The target is a Clp ATPase C-terminal domain-containing protein from Leptotrichia wadei.

Target sequence: MIEFSHLNKKDLSQIVDLMLIEVNKTLSKKEIDLAVSDAAKEFLTEEGYDGVMGVRPLRRVIEQQIRNNVTDFHLENLDAKHLIADLEDGVLVIKEKS

Starting binder, a nanobody numbered sequentially along its chain: QVQLQESGGGLVQAGGSLRLSCAASGNDIVPIFMGWYRQAPGKEREFVASISLSGGTEYADSVKGRFTISRDNAKNTVYLQMNSLKPEDTAVYYCAVEVLFLGDFGGIEDYWGQGTQVTVSS

Folding the sequences together gives this model.
């Protein structure tokens, strides 16, 4: 059994970046691009990291916070193509980028 | 699925050096931890060294100052430079990798190499 090493802040940020790149690959097939603010990224990192499980929860957090919310926003705003995920009052929200 | 290709073991005299390599291959993978464990006959497998995605390293006390771990992220390959080898370093060395699978249903999985014998003669 491999014992898990401790991930530092740089590791977590790189992993989040890689996962968000994958999300954007999927969105680009619908001609959508998604920017993620620094605050939203930090929120995803905090929600997706667990001292026992490491970054294993991060996949579900990104699914819930990013993929689902982008899908819901797109269904209500079919012409919106340039989106941003931002943190407002402790909640990650999807908006059209101005 | 991930394939690990280990190399670099062998027989060496005390004071000598060896360099171990372990390359991880697979579709859409990111090795987030790479490293080595070792197991001498009759002993439990023990941690030797690890390196994280961003280059953070960790070493067992028994190898600090003598072993250096590094990685090449373009090749998904980890290296262990072993200097000033002692007979006590004799063991089977196992590459260990924690892999993030990219893609919709990917997760995090652990993989072990088949092991590479390192023998240090006195």
């Amino acid at each position: 059994m491999i014992e898990f090493s401790h991930l530092n802040k740089k590791d977590l940020s790189q992993i989040v970046d890689l996962m968000l790149i994958e999300v954007n690959k999927t969105l680009s097939k619908k001609e959508i691009d998604l920017a993620v603010s620094d605050a939203a990224k930090e929120f995803l990192t905090e929600e997706g990291y667990d001292g026992v499980m490491g970054v294993r929860p991060l996949r579900r957090v990104i699914e819930q916070q990013i993929r689902n919310n982008v899908t819901d926003f797109h269904l209500e705003n079919l012409d919106a193509k340039h989106l941003i995920a931002d943190l407002e009052d402790g909640v990650l929200v999807i908006k059209e980028k101005s | 699925q991930v394939q690990l290709q280990e190399s670099g073991g062998g027989l060496v005299q005390a004071g000598g050096s060896l360099r171990l390599s372990c390359a991880a291959s697979g579709n859409d993978i990111v090795p987030i931890f790479m490293g080595w464990y070792r197991q001498a006959p009759g002993k439990e497998r023990e941690f030797v060294a690890s390196i994280s995605l961003s280059g953070g390293t960790e070493y067992a006390d028994s190898v600090k100052g003598r072993f250096t771990i590094s990685r090449d992220n373009a090749k998904n390959t980890v290296y262990l430079q072993m200097n000033s080898l002692k007979p006590e370093d004799t063991a089977v060395y196992y590459c260990a990798v924690e892999v993030l699978f990219l893609g919709d249903f990917g997760g995090i999985e652990d993989y072990w190499g088949q092991g590479t014998q390192v023998t240090v003669s006195s």

All structures and effects described here are computed predictions, and none comes from experiment.

## Trial 1: G103S

The binder's Gly103, in CDR3, hydrogen-bonds through its backbone to target Arg59. After G103S, is the binder predicted to bind more or less avidly?

Apparently neither; modelled binding looks unchanged. Serine keeps the bond, which needs no side chain. The starting sequence remains the working design.

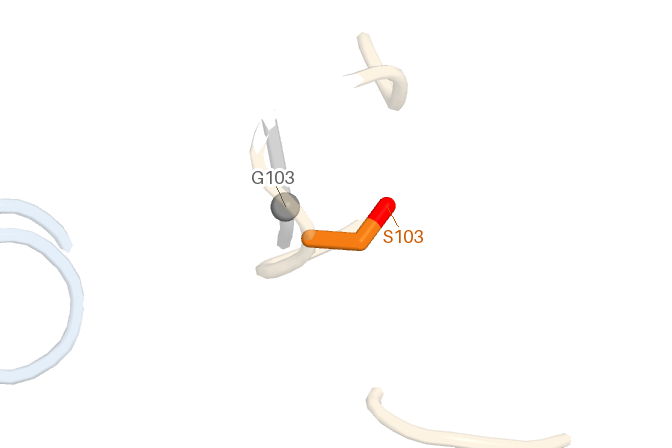
G103S is shown with no target residue near enough to draw; close-ups use gray for old side chains, orange for new ones and blue for the target. In every panel, a dashed line is a polar contact in that particular model; some don't hold up in repeat predictions, and the text doesn't count them.

## Trial 2: I32T

Ile32, in the binder's CDR1, rests against target Ile15. How would you describe the predicted impact of I32T on binding?

Negative, most likely, so Ile32 stays. No reliable pose emerges, leaving the new contacts unknown. The smaller, more polar threonine probably suits this hydrophobic spot poorly.

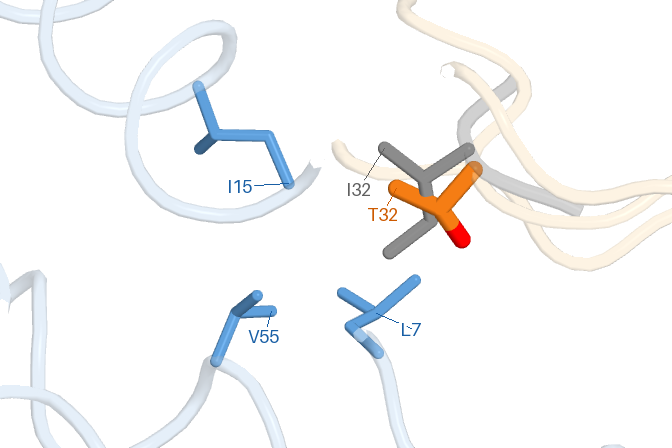
I32T is shown with target Leu7, Ile15 and Val55.

## Trial 3: E98A

The binder's Glu98, in CDR3, lies against target Phe4 and forms a salt bridge with target Arg56. E98A: keep or toss, going by predicted binding?

Keep; modelled binding improves, and this becomes the working design. Alanine gives up the salt bridge but still meets Phe4. Binder Phe33 shifts from target Ser5 and Leu7 toward Ile2, binder Leu100 reaches target Leu18, and the Gly103 backbone bonds to target Glu22, while framework Tyr37 loses its bond to the target's Glu3 backbone. Burying a charge beside Phe4 may cost more than the bridge repays, especially as binder Asp110 already pairs with Arg56.

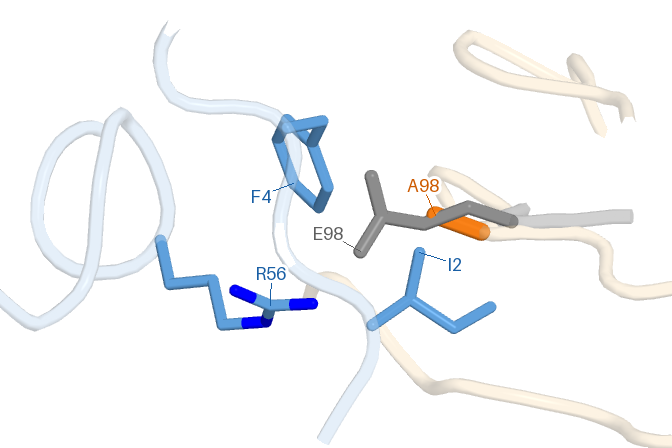
E98A is shown with target Ile2, Phe4 and Arg56.

## Trial 4: L102D

Leu102, in the binder's CDR3, leans on target Glu22. What is your verdict on L102D: a help, a hindrance, or neither for predicted binding?

A hindrance, so Leu102 stays. Aspartate forms a salt bridge with target Lys25, and binder Ile108 reaches target Met19, but the new negative charge sits close to Glu22. Repulsion and the loss of leucine's packing probably outweigh the gains.

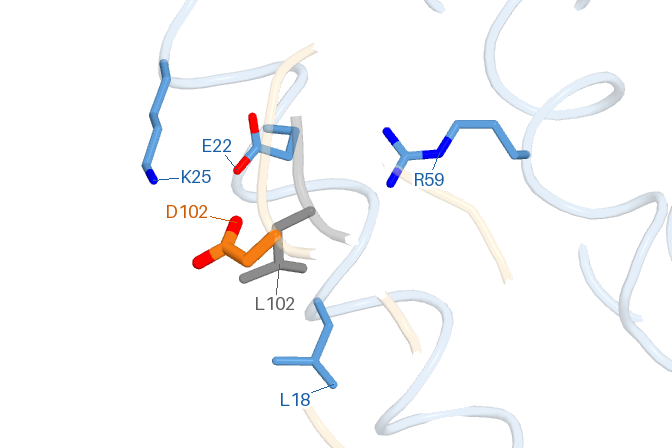
L102D is shown with target Leu18, Glu22, Lys25 and Arg59.

## Trial 5: F33G

The binder's Phe33, in CDR1, contacts target Ile2 and Phe4. Should F33G be considered a gain-of-binding variant in the model?

No, it is predicted to be neutral and is not adopted. Glycine only grazes Phe4, but binder Ser50 now meets that residue and Tyr37 regains its bond to target Glu3. These neighbors may make up for the missing ring.

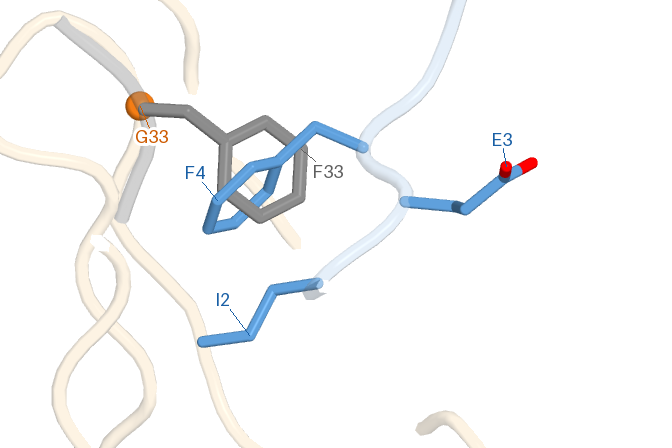
F33G is shown with target Ile2, Glu3 and Phe4.

## Trial 6: A96G

Ala96, at the base of the binder's CDR3, touches target Ile2. After A96G, would you expect more or less avid binding?

Neither, it seems; predicted binding holds steady, and Ala96 stays. Glycine nearly loses touch with Ile2, suggesting that the methyl group contributes little.

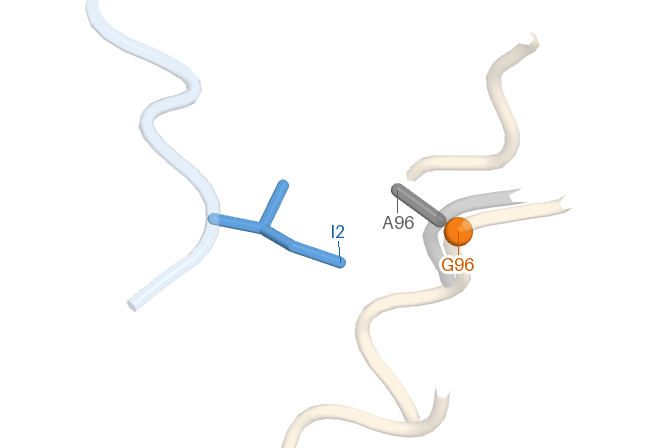
A96G is shown with target Ile2.

## Trial 7: S54T

The binder's Ser54, in CDR2, sits against target Lys10 and hydrogen-bonds to target Asp11 through both backbone and side chain. What impact on binding would you predict for S54T?

Negligible, most likely, and Ser54 is retained. Threonine preserves the bonding and adds packing against target Asp11 and Gln14. However, binder Leu53 leaves Gln14 and binder Leu100 leaves target Met19, so gains and losses may cancel.

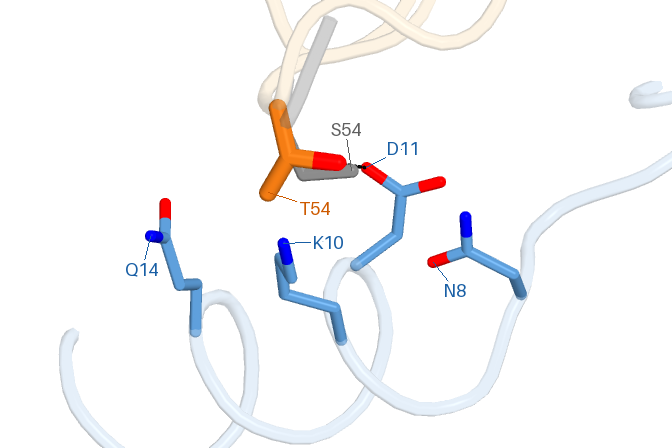
S54T is shown with target Asn8, Lys10, Asp11 and Gln14.

## Trial 8: F33Y

The working design still has Phe33 against target Ile2 and Phe4. F33Y: keep or toss, as far as modelled binding goes?

Either would do, since predicted binding is essentially unaffected; Phe33 stays. Tyrosine meets the same residues, and its hydroxyl appears to add nothing useful.

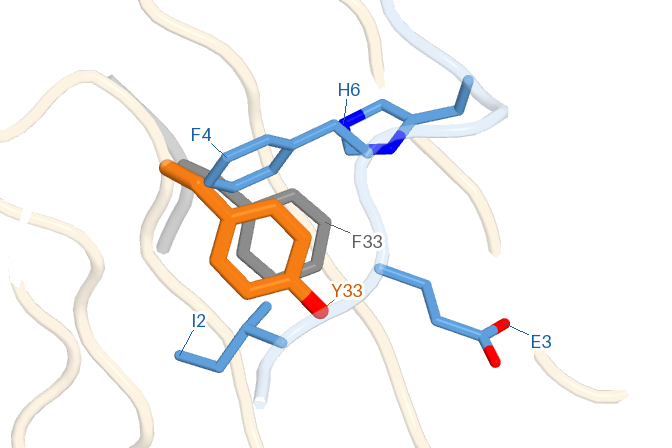
F33Y is shown with target Ile2, Glu3, Phe4 and His6.

## Trial 9: L102F/G103D/D104E

In the binder's CDR3, Leu102 rests on target Glu22, the Gly103 backbone bonds to target Glu22 and Arg59, and Asp104 skims target Thr26 and Arg67. Is L102F/G103D/D104E a help, a hindrance, or neither for predicted binding?

A hindrance, and the set is dropped. The new residues make only glancing contacts: Phe102 with target Leu18 and Glu22, Asp103 with Glu22 and Arg59, and Glu104 with Glu22. The loop seems to sit more loosely, though no single substitution can be blamed.

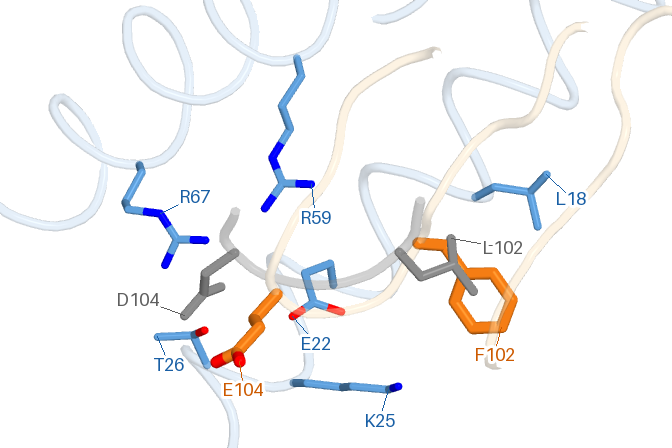
L102F and D104E are shown with target Leu18, Glu22, Lys25, Thr26, Arg59 and Arg67.

## Trial 10: D110F

Asp110, in the binder's CDR3, contacts target Met1 and Ile2, hydrogen-bonds to the Ile2 backbone and forms a salt bridge with target Arg56. Does D110F count as a predicted gain-of-binding variant?

No, it loses a great deal of modelled binding, and Asp110 stays. The complex has no trustworthy pose. Phenylalanine can supply neither the charge nor a side-chain hydrogen bond, which probably matters all the more with Glu98 gone.

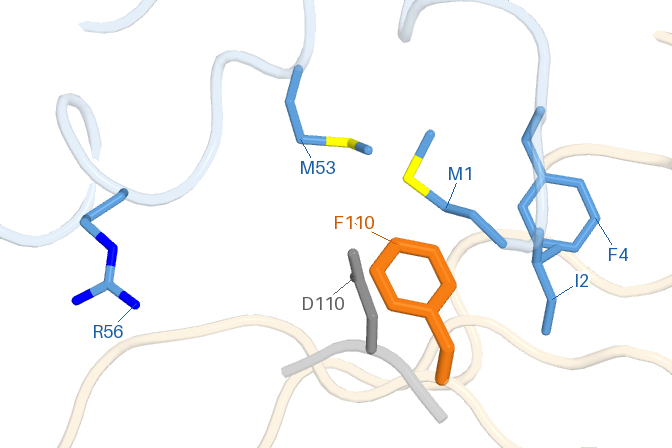
D110F is shown with target Met1, Ile2, Phe4, Met53 and Arg56.

## Trial 11: D104T

The binder's Asp104 only brushes target Thr26 and Arg67. After D104T, does the modelled binder hold on more or less avidly?

Apparently neither; predicted binding is much the same, so Asp104 remains. Threonine's backbone bonds to target Arg59, perhaps trading one modest interaction for another.

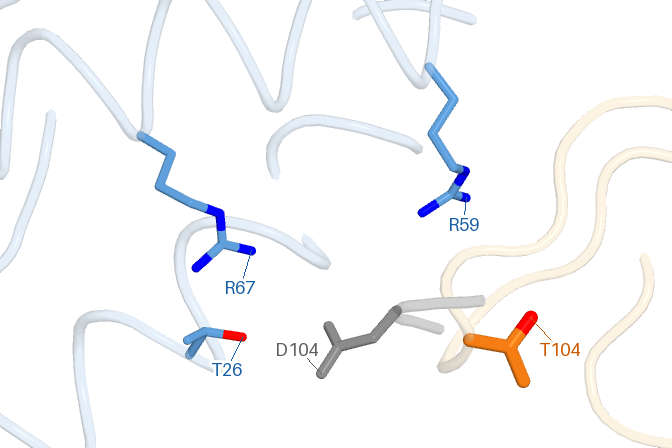
D104T is shown with target Thr26, Arg59 and Arg67.

## Trial 12: F33I/E58N/G106L

Binder Phe33 contacts target Ile2 and Phe4, Glu58 in CDR2 has no consistent partner, and Gly106 in CDR3 grazes target Arg59. How would you describe the expected impact of F33I/E58N/G106L on binding?

Positive, most likely, and all three enter the working design. Ile33 keeps contact with Phe4, Asn58 meets target His6, and Leu106 lies against target Met19 and Glu22 while its backbone bonds to Arg59. Binder Tyr37 regains its bond to target Glu3, Ala98 reaches target Ile2 and Ile108 reaches Met19, though Asp110 leaves target Met1. Fuller hydrophobic coverage of Met19 is a plausible benefit, but the credit cannot be divided.

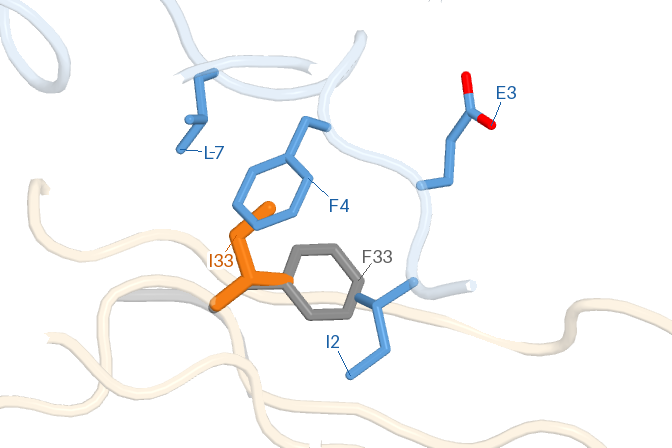
F33I is shown with target Ile2, Glu3, Phe4 and Leu7.

## Trial 13: G103D

The backbone of binder Gly103 now bonds to target Glu22. G103D: keep or toss, judging by predicted binding?

Keep; modelled binding improves, giving a new working design. Aspartate itself hardly contacts target Glu22 and Arg67, and framework Trp112 leaves target Ile2. However, binder Asp104 now hydrogen-bonds to target Thr26 and, through its backbone, to Arg67, while binder Phe105 settles against target Arg59. The benefit probably comes indirectly, from a repositioned loop. The same substitution was in the unfavorable set of trial 9, so context seems to matter.

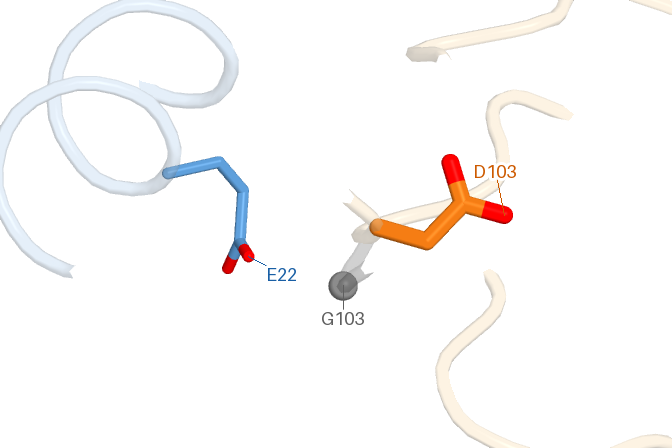
G103D is shown with target Glu22.

## Trial 14: I32K

The binder's Ile32 now nestles against target Phe4 and Ile15. Would you call I32K a help, a hindrance, or neither for predicted binding?

A severe hindrance, so Ile32 stays. As with threonine, no dependable pose is found. Both results suggest that this hydrophobic patch needs a nonpolar partner, and burying lysine's charge would be especially costly.

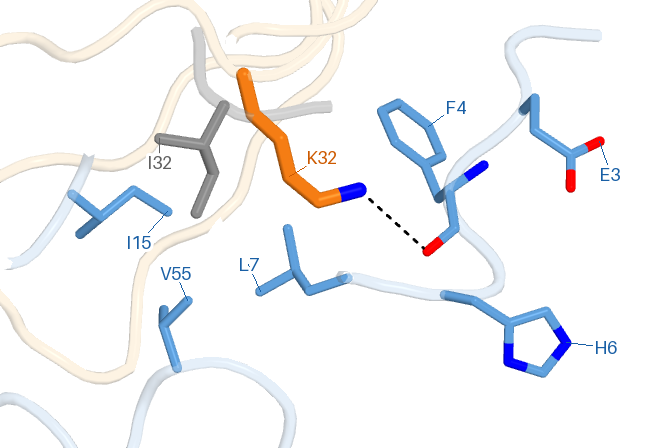
I32K is shown with target Glu3, Phe4, His6, Leu7, Ile15 and Val55.

## Trial 15: S52E

Ser52, in the binder's CDR2, hydrogen-bonds to target Asp11. Should S52E be expected to gain binding?

No, it is predicted to lose binding and is set aside. Glutamate presses against target His6, Leu7 and Asp11, putting like charges together where there was a hydrogen bond. Binder Phe47 and Ser50 lose hold of His6, and Tyr37 of target Glu3. Repulsion and extra bulk probably unsettle this region.

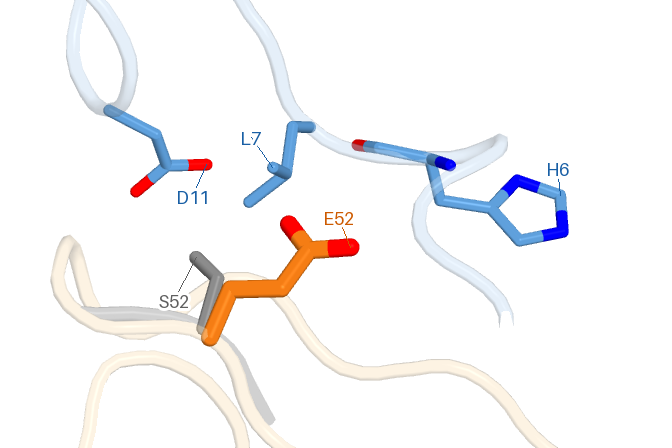
S52E is shown with target His6, Leu7 and Asp11.

## Trial 16: S52N/L100I/I108L

Binder Ser52 bonds to target Asp11. In CDR3, Leu100 covers target Leu18 and Met19, and Ile108 covers target Met19, Val55 and Arg56. After S52N/L100I/I108L, is predicted binding more or less avid?

Much less avid, it seems, and the working design stands. Asn52 keeps the Asp11 bond and adds one to the target's His6 backbone. Ile100, though, only skims target Ile15 and Met19, while Leu108 leaves Met19 and Val55, contacting target Phe4 and Arg56 and bonding to the latter through its backbone. Altered branching may spoil the fit around Met19, but the substitutions are not tested separately.

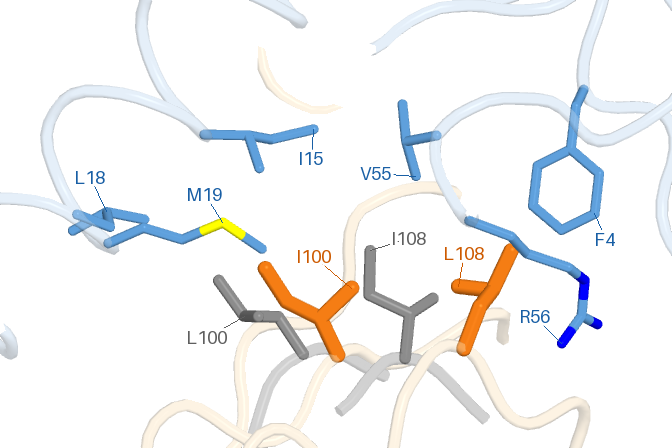
I108L and L100I are shown with target Phe4, Ile15, Leu18, Met19, Val55 and Arg56.

## Trial 17: D103E/F105I/L106F

In the binder's CDR3, Asp103 brushes target Glu22 and Arg67, Phe105 lies on target Arg59, and Leu106 meets target Met19 and Glu22. What is the likely impact of D103E/F105I/L106F on modelled binding?

Strongly negative, most likely, so none is adopted. Glu103 grazes target Glu22 and Lys25, Ile105 scarcely reaches Arg59, and Phe106 finds no stable partner. Binder Asp104 and Tyr37 lose their hydrogen bonds to the target, although the Ile108 backbone gains one to target Arg56. Together, the changes appear to dislodge the loop.

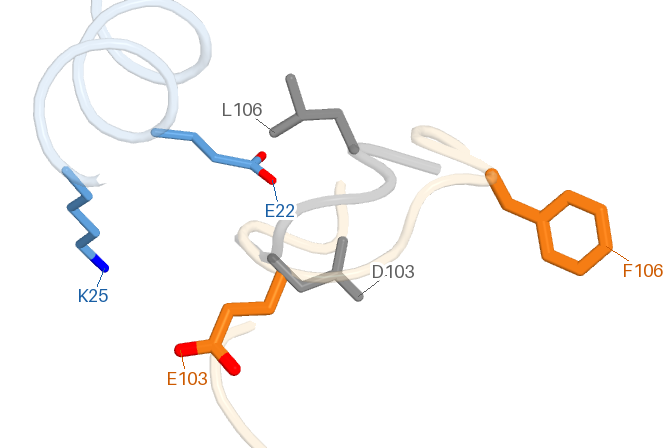
L106F and D103E are shown with target Glu22 and Lys25, with the old binder laid onto the new pose.

## Trial 18: L102F/F105G/D110S

Binder Leu102 rests on target Glu22 and Phe105 on target Arg59, while Asp110 touches target Ile2 and pairs with Arg56. L102F/F105G/D110S: keep or toss, on predicted binding?

Toss; modelled binding worsens sharply. Phe102 contacts target Leu18 and Glu22, but Gly105 almost loses Arg59, and Ser110 keeps Ile2 without the salt bridge. Binder Asp104 and Tyr37 again lose their bonds, and new contacts from Leu106 to Arg59 and from Ile108 to target Phe4 do not compensate. Losing the bridge is a plausible cause, consistent with D110F, though it is not isolated here.

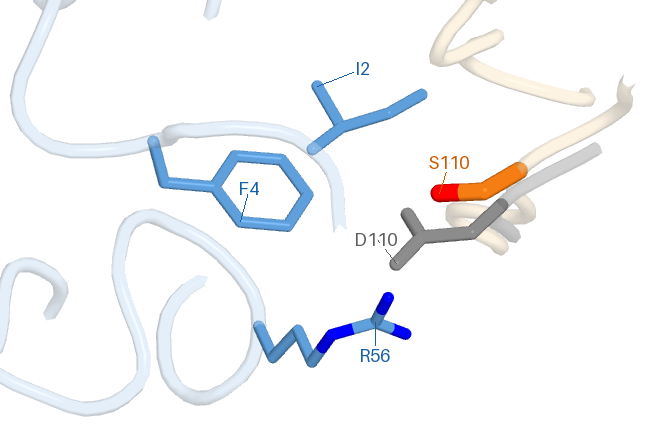
D110S is shown with target Ile2, Phe4 and Arg56.

## What the target wants

The best design is that of trial 13, carrying F33I/E58N/E98A/G103D/G106L. It has a confidently modelled interface and is predicted to bind far better than the starting nanobody.

Final sequence: QVQLQESGGGLVQAGGSLRLSCAASGNDIVPIIMGWYRQAPGKEREFVASISLSGGTNYADSVKGRFTISRDNAKNTVYLQMNSLKPEDTAVYYCAVAVLFLDDFLGIEDYWGQGTQVTVSS

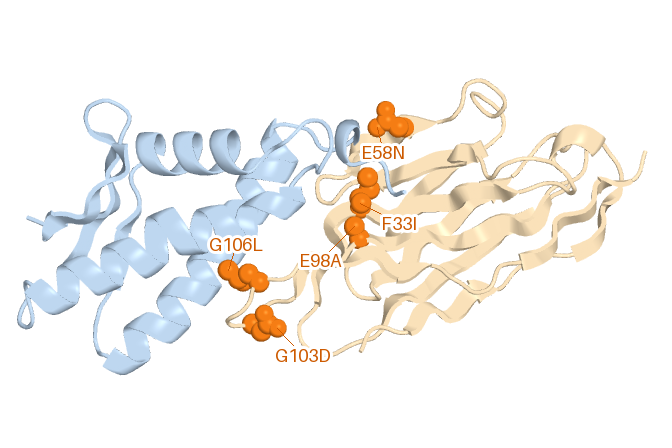
The final complex is shown with the target in pale blue, the binder in pale orange and the side chains that differ from the start as orange spheres.

The predictions favor well-fitted nonpolar side chains over the target's hydrophobic surface: binder Ile32 against target Phe4 and Ile15, a small Ala98 beside target Ile2 and Phe4, and Leu100, Leu106 and Ile108 around target Met19. The evidence for the last three comes only from combined substitutions.

Around that core, they favor binder Asp110 opposite target Arg56, an uncharged hydrogen-bond donor at binder position 52 and a hydroxyl at 54 facing target Asp11, and Leu102 beside target Glu22. Binder Asp103 appears to help Asp104 reach target Thr26 and Arg67, and Phe105 reach target Arg59. Binder positions 33 and 96 are more forgiving.

The predictions argue against polar or charged residues at binder position 32, acidic residues at 52, 98 or 102, and replacing Asp110. Even a salt bridge seems a poor bargain on this target when it brings a charge against a hydrophobic patch or next to a like charge.